User: The target is a C-type cytochrome from Gammaproteobacteria.

Target sequence: MLFIRKLLAVGFLGLTVSGPSSAKEEQFVTLGVQFEAGRQIWLGTCASCHGYGIAGAPIPMQPKAWADRVSKPSAELYDHAINGFFGPGDTYMPPRGGNENLSDNEIQQAVDYMVALAIFYIQKEEKMQ

Starting antibody Fv, with heavy (HC) and light (LC) chains each numbered sequentially: VH: DVQLQESGPSLVKPSQTLSLTCSVTGDSINPRLWSWIRKFPGNRLEYMGYVLLDGDPTYNPSLKSRISITRDTSKNQYYLDLNSVTTEDTATYYCANYAANYWGQGTLVTVSA VL: DIVLTQSPATLSVTPGNSVSLSCRASQSVENYLHWYQQKSHESPRLLIKYVSTLESGIPSRFSGSGSGTDFTLSINSVETEDFGMYFCQQRDRTPRTFGGGTKLEIK

The predicted pose of the binder on its target:
């Protein structure tokens, strides 16, 4: 089943990103005090896929991948993150990024950080034009 | 549901500042990008610019010396100020999100002596 | 700025017939080309994003095609609610720009 292969890729990401995650942390910029809690949650759970494009996860540091997504309603992004989502090209984001221990509020904070991170890189790209 | 609504004066005199408010309901404006777009008589649309999370805006270069887009997250509002207006600034002004799939109803602003 | 040239400026059509609207960019915008509809006294409505992807709630009689500099919006079997203005928009380069529009009117 296509879903199982994509779930397994996401589910094993922690094993595949054990060392290099800290070397790439500079791209996962700090965006102010209001986002720092979400950033820590995102780094601990979401970055293993979204930081590296694993299982087709959209990478916030790639503006073209996020240009449409940054305009989606928060309720939609939160629902997809909390309950799981089938994306384009048969991609699948597991509920809570595969971490059952995160509360709904913690997921929402991580999503808010990820959107803010994507926006930072969108604007950075536009300034370089 | 996300909704946007423009408010402000419908008539502004030349050389004054045109000031509009966009009120957003159904979602927080933070962290998101929010834009102003205007439609001139004769159906020409112009993308004016957008404001970022930290208030670092992106403006259409044709307007950059006259335009200011700002926000107030506590009111869930963002704003357009257009300085030194002329009759050529007469248009319907829309607020919209970055993907421009949510729009306000638009407000006609006439610049006339 | 990227100039988008829409043709024709006005297109008269009898309901039930099919039409195609053209948008040409002054330089490549890859697939970052979108289509809007605006009816009288309404705000613009996103129809198609990224050349060919229908926005949620848009009828399947609308379709888009093209790439680079040449793009087409097609309406199969025009309905009476389809009359109004149609605009293309590019989002590849800042500033975002719109075409001059095509007015679709009843013949």
């Amino acid at each position: 089943m296509l879903f199982i292969r994509k779930l397994l890729a996401v589910g094993f990401l922690g094993l595949t990103v054990s060392g290099p995650s800290s070397a790439k942390e500079e791209q996962f910029v700090t965006l102010g005090v209001q986002f720092e809690a979400g950033r820590q949650i995102w780094l601990g759970t979401c970055a293993s896929c979204h930081g590296y494009g694993i299982a087709g996860a959209p990478i916030p540091m790639q503006p073209k991948a996020w240009a449409d997504r940054v305009s989606k309603p928060s309720a939609e992004l939160y629902d997809h993150a909390i309950n799981g989502f089938f994306g384009p090209g048969d991609t699948y984001m597991p509920p809570r990024g595969g971490n059952e221990n995160l509360s709904d509020n913690e997921i929402q904070q991580a999503v808010d950080y990820m959107v803010a991170l994507a926006i930072f890189y969108i604007q950075k790209e536009e300034k370089m034009q | 549901d996300v909704q946007l609504q423009e408010s402000g004066p419908s008539l502004v005199k030349p050389s004054q500042t045109l000031s509009l408010t966009c009120s957003v309901t159904g979602d927080s404006i933070n962290p998101r990008l929010w834009s102003w777009i205007r439609k001139f008589p004769g159906n020409r649309l112009e993308y004016m610019g957008y404001v970022l999370l930290d208030g670092d805006p992106t403006y259409n270069p044709s307007l950059k010396s006259r335009i200011s887009i700002t926000r107030d997250t506590s009111k869930n509002q963002y704003y357009l100020d257009l300085n030194s207006v002329t009759t050529e600034d007469t248009a319907t002004y829309y607020c919209a999100n970055y993907a421009a799939n949510y729009w306000g109803q638009g407000t006609l602003v006439t610049v006339s002596a | 700025d990227i100039v988008l040239t829409q043709s024709p400026a006005t297109l008269s059509v009898t309901p039930g017939n099919s039409v195609s609207l053209s948008c040409r960019a002054s330089q490549s915008v890859e697939n970052y080309l979108h289509w809007y509809q605006q009816k009288s006294h309404e705000s613009p409505r996103l129809l198609i994003k990224y050349v060919s992807t229908l926005e949620s709630g848009i009828p399947s009689r609308f379709s888009g095609s093209g790439s680079g500099t040449d793009f087409t919006l097609s309406i199969n079997s025009v309905e009476t609610e389809d009359f109004g203005m149609y605009f293309c928009q590019q989002r590849d380069r800042t500033p975002r720009t719109f075409g001059g529009g095509t007015k679709l009117e009843i013949k």

Reply: All structures and binding effects here are computed, not measured.

User: HC D27 in CDR-H1 hydrogen-bonds to the side chain and backbone of target S74. Is D27N harmful or helpful?

Reply: Very harmful, by prediction. No reliable pose emerges, suggesting that S74 needs the charged carboxylate as its partner.

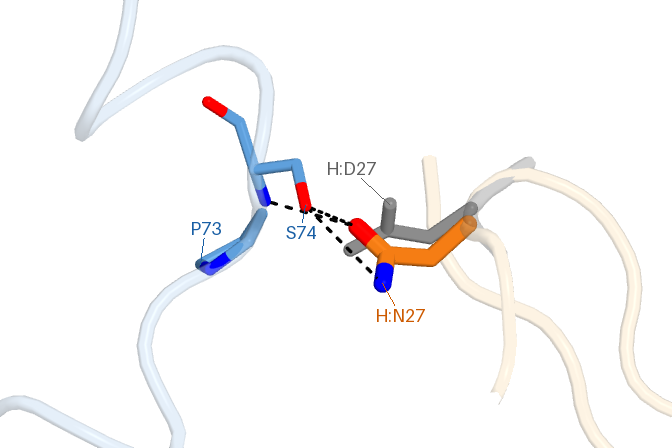
HC D27N near target P73 and S74, with the old side chain gray, the new one orange and target residues blue. Throughout, dashed lines are the polar contacts of just the one model drawn; a bond that most other predictions lack is treated as absent in the text.

User: HC Y102 in CDR-H3 rests against target P73. How would Y102F change engagement?

Reply: Predicted engagement is about the same. Phenylalanine keeps that contact, so the hydroxyl seems dispensable.

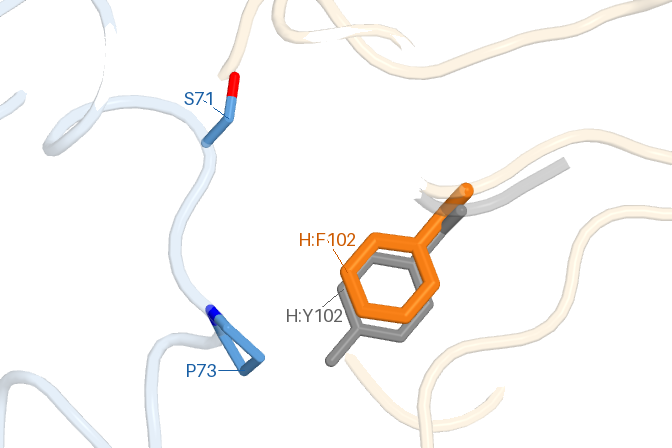
HC Y102F near target S71 and P73.

User: HC P57 in CDR-H2 grazes target Q123. What does P57R do to complex formation?

Reply: Little, according to the prediction. Arginine finds no lasting partner, while HC L52 loses target I119 and HC D56 loses its backbone hydrogen bond to Q123.

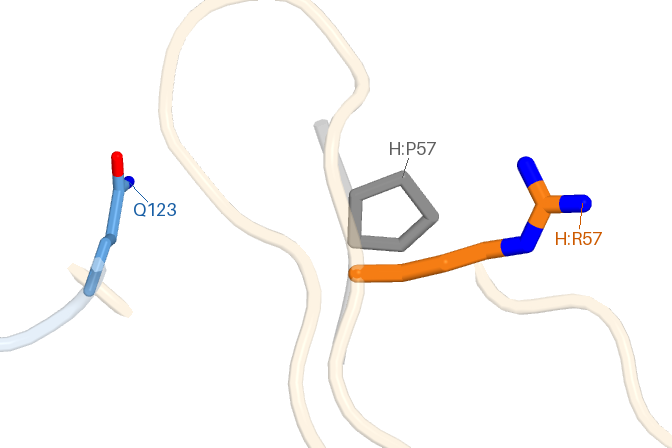
HC P57R near target Q123.

User: Besides that bond, HC D56 forms a salt bridge with target K127. Would D56E hold on more firmly?

Reply: No, about as firmly in the model. Glutamate keeps the bridge and lies against K127, and HC L53 reaches target A116, but the Q123 bond goes. Either acid seems adequate.

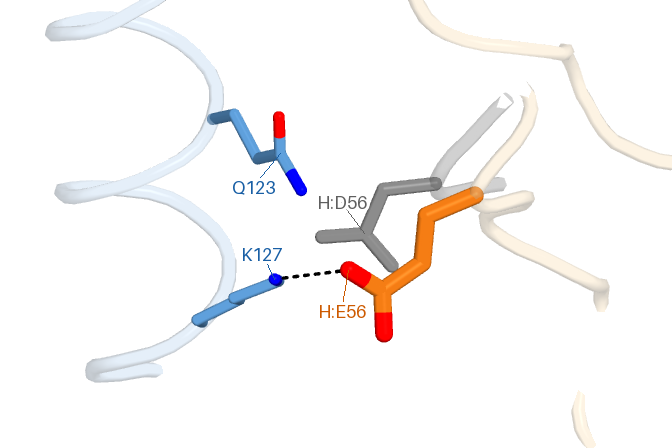
HC D56E near target Q123 and K127.

User: LC D92 in CDR-L3 pairs with target K64. Does D92K help or harm?

Reply: It is predicted to harm. The salt bridge disappears, and HC Y98 loses target V70. The two lysines probably repel each other.

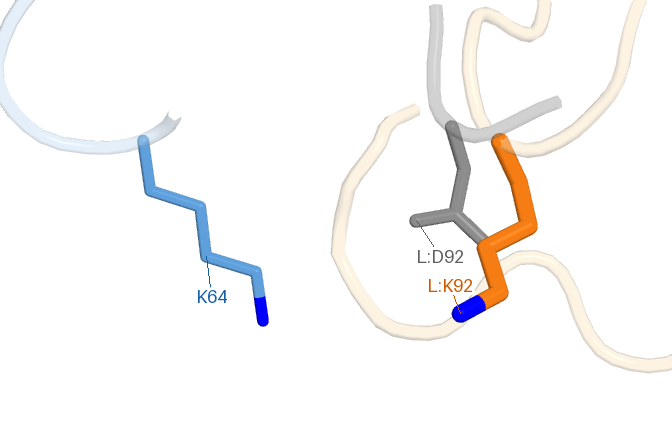
LC D92K near target K64.

User: HC Y98 in CDR-H3 touches target V70 and I122 and hydrogen-bonds to E126. How does Y98R affect engagement?

Reply: Predicted engagement weakens sharply, leaving no trustworthy pose. Arginine could in principle pair with E126, but it likely cannot replace a ring against nonpolar side chains.

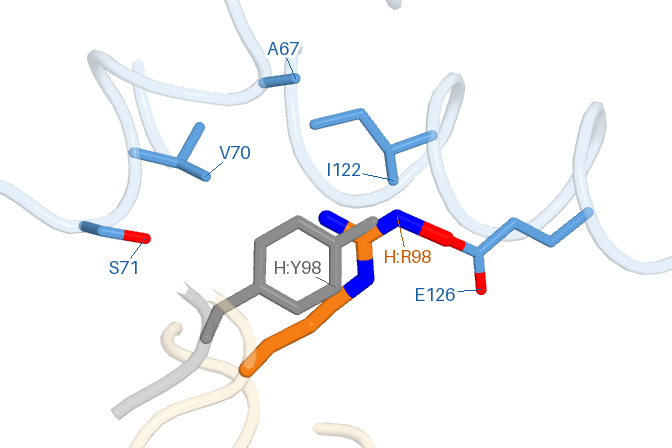
HC Y98R near target A67, V70, S71, I122 and E126.

User: LC Y32 in CDR-L1 leans on target K64. What is expected of Y32W?

Reply: Complex formation should be essentially unaffected. The larger ring keeps K64 and adds target A67, with no evident benefit.

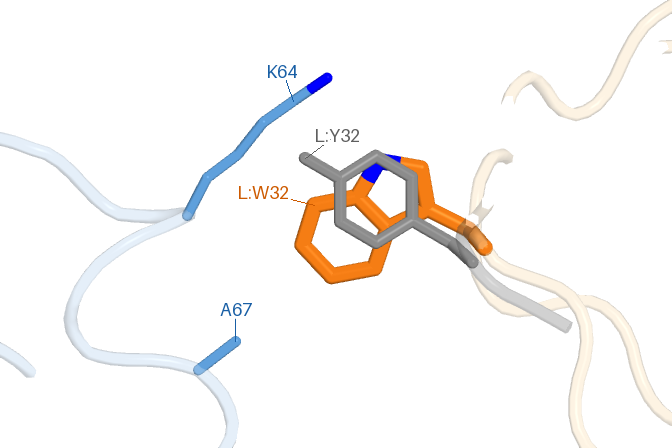
LC Y32W near target K64 and A67.

User: HC L52 in CDR-H2 contacts target I119 and Q123, and LC D92 pairs with target K64. Would HC L52K with LC D92G grip more firmly?

Reply: No, less firmly, the model predicts. HC K52 keeps Q123 but loses I119 and sits near the like charge of target K127. Glycine gives up the salt bridge and only brushes target Q129, while HC Y98 loses target V70. Either change could be responsible.

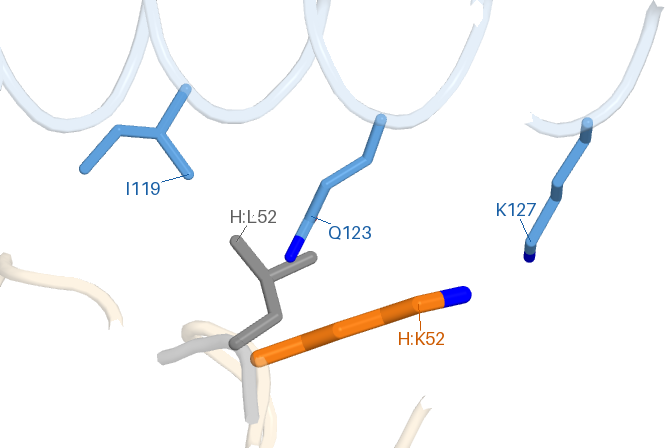
HC L52K near target I119, Q123 and K127.

User: HC T58 in CDR-H2 just reaches target Q123 and E126. Is T58L helpful or harmful?

Reply: Helpful, by prediction, and this variant becomes the current lead. Leucine settles against target E126 and K127, probably using the nonpolar stems of these charged side chains.

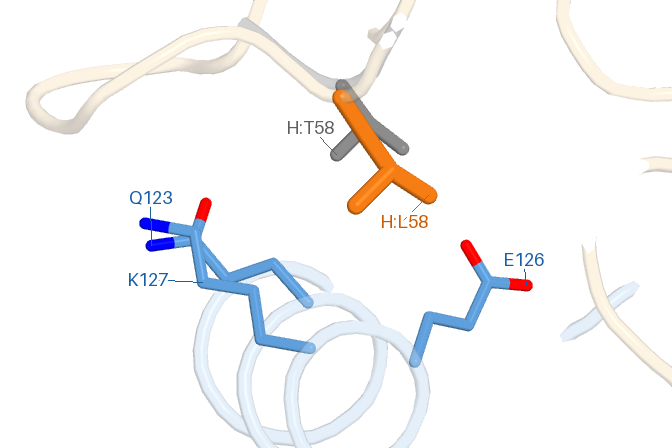
HC T58L near target Q123, E126 and K127.

User: HC N30 in CDR-H1 skims target F35, and HC L53 in CDR-H2 presses on it. How would N30D with L53M alter the current lead's engagement?

Reply: Modelled engagement hardly changes, so neither is kept. Aspartate makes no stable contact, methionine takes over against F35, and HC Y98 now also leans on target E126. One flexible nonpolar side chain seems to stand in for another.

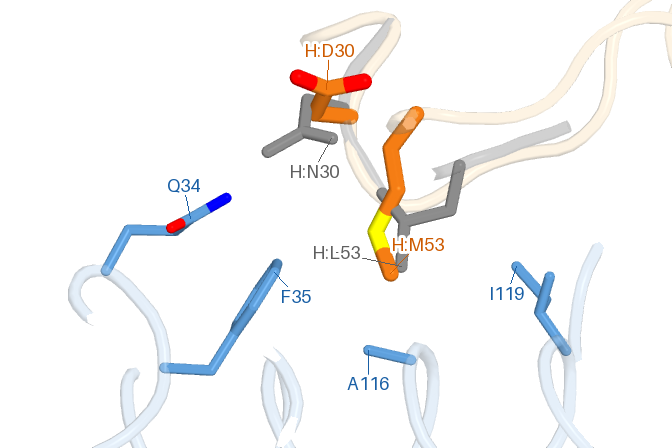
HC N30D and L53M near target Q34, F35, A116 and I119.

User: The backbone of HC A99 in CDR-H3 hydrogen-bonds to target S71, and LC Y50 in CDR-L2 lies against target D68. What do HC A99N and LC Y50K together do to complex formation?

Reply: It is predicted to be strongly disfavoured. Asparagine adds hydrogen bonds to S71 and the target A67 backbone, LC Y32 bonds to target K64, and the new lysine pairs with D68. However, LC K49 loses its own bridge to D68, HC L58 loses target K127, and HC Y98 trades target A67 for E126. The new polar contacts may displace better ones, but neither change can be singled out.

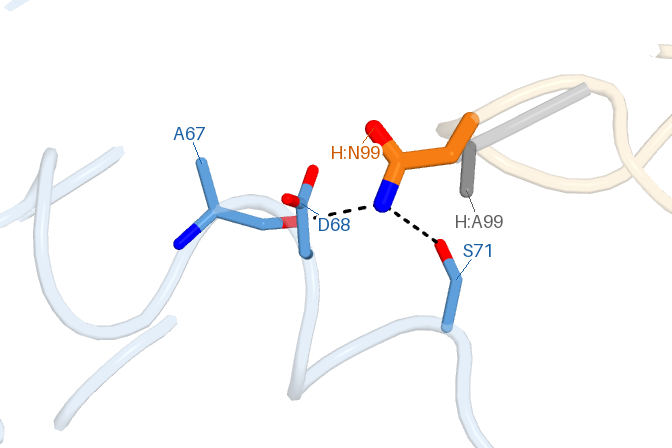
HC A99N near target A67, D68 and S71.

User: HC P31 in CDR-H1 touches target F35, V115 and A116, and HC L53 touches F35. Would P31V with L53F hold more firmly?

Reply: Yes, more firmly in the prediction, making this variant the current lead. Valine keeps those contacts and adds target D112, while phenylalanine spans F35, A116 and I119, although HC R32 loses V115. The pair plausibly covers this largely hydrophobic patch better, but the credit cannot be divided.

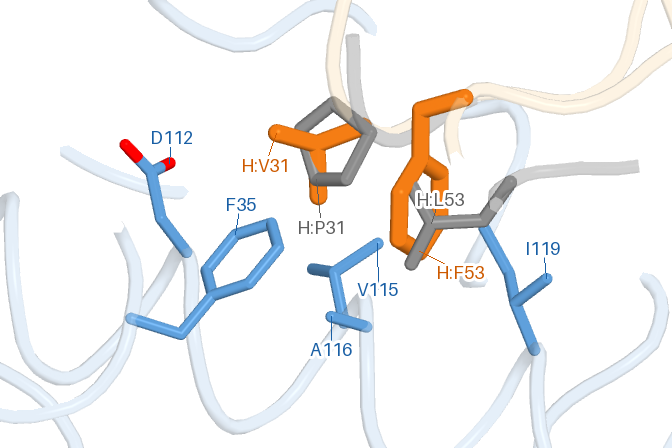
HC P31V and L53F near target F35, D112, V115, A116 and I119.

User: HC L58 lies along target E126 and K127. Would L58D help or harm?

Reply: The predicted harm is large. Aspartate forms a salt bridge with K127, but the pose shifts. HC V31 loses target V115 and A116, and HC Y50 moves its hydrogen bond from E126 to Q123. Fresh contacts from HC R32 to V115 and HC A99 to target S71 do not compensate. Lost nonpolar contact and an acid near E126 are likely causes.

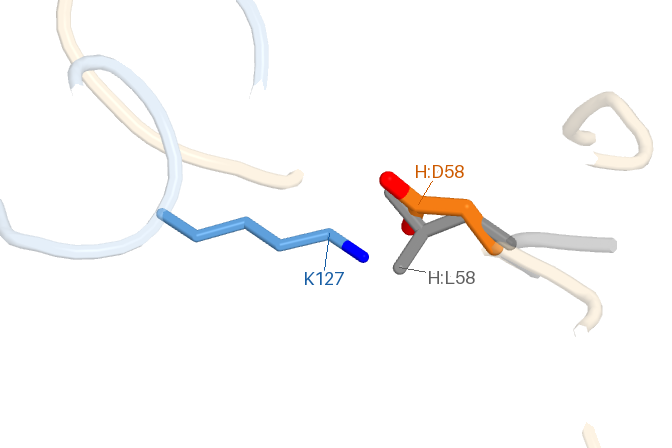
HC L58D near target K127, with the old binder laid onto the new pose.

User: In the current lead, HC L52 contacts target Q123. How would L52A change engagement?

Reply: It is predicted to strengthen engagement, and this variant becomes the current lead. Alanine only grazes target I119 and Q123, while HC Y50 now rests against Q123. A smaller side chain may let its neighbours settle, though the contacts do not fully explain the gain.

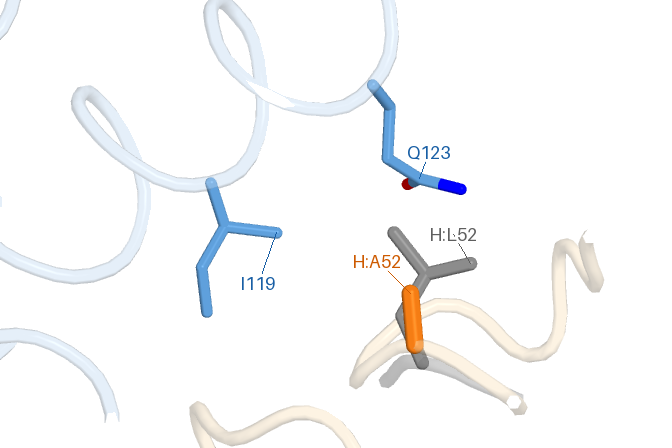
HC L52A near target I119 and Q123.

User: Which design is best overall?

Reply: The one carrying HC P31V, L52A, L53F and T58L, which is predicted to bind far better than the start.

Its sequence: VH: DVQLQESGPSLVKPSQTLSLTCSVTGDSINVRLWSWIRKFPGNRLEYMGYVAFDGDPLYNPSLKSRISITRDTSKNQYYLDLNSVTTEDTATYYCANYAANYWGQGTLVTVSA VL: DIVLTQSPATLSVTPGNSVSLSCRASQSVENYLHWYQQKSHESPRLLIKYVSTLESGIPSRFSGSGSGTDFTLSINSVETEDFGMYFCQQRDRTPRTFGGGTKLEIK

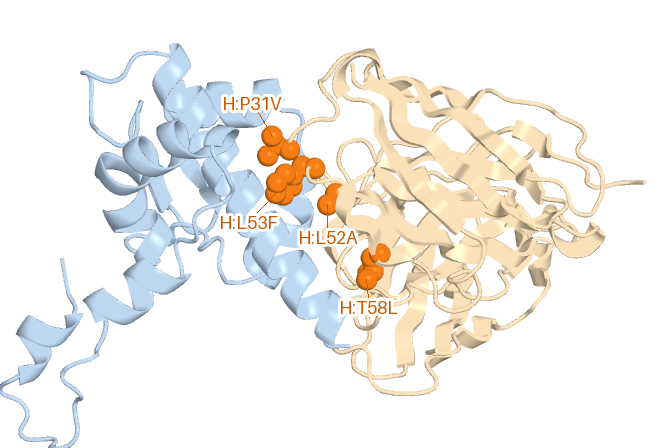
The final complex, with the target pale blue, the binder pale orange and side chains that differ from the start as orange spheres.

User: What does this target want from a binder?

Reply: The predictions favour nonpolar cover on its helices: HC V31 with F53 over target F35, V115, A116 and I119, a small residue at HC 52, and leucine at HC 58 along target E126 and K127. They also favour keeping HC D27 at target S74, and HC Y98, whose ring meets target V70 and I122 while its hydroxyl bonds to E126.

Either acid serves at HC 56, and either tested ring at HC 102 or LC 32. Aspartate is preferred to lysine at LC 92, although the final model lacks its bridge to target K64.

The predictions argue against neutralising HC D27, putting arginine at HC 98 or aspartate at HC 58, and pairing HC L52K with LC D92G or HC A99N with LC Y50K. A new salt bridge does not guarantee better predicted binding, especially when established contacts are lost.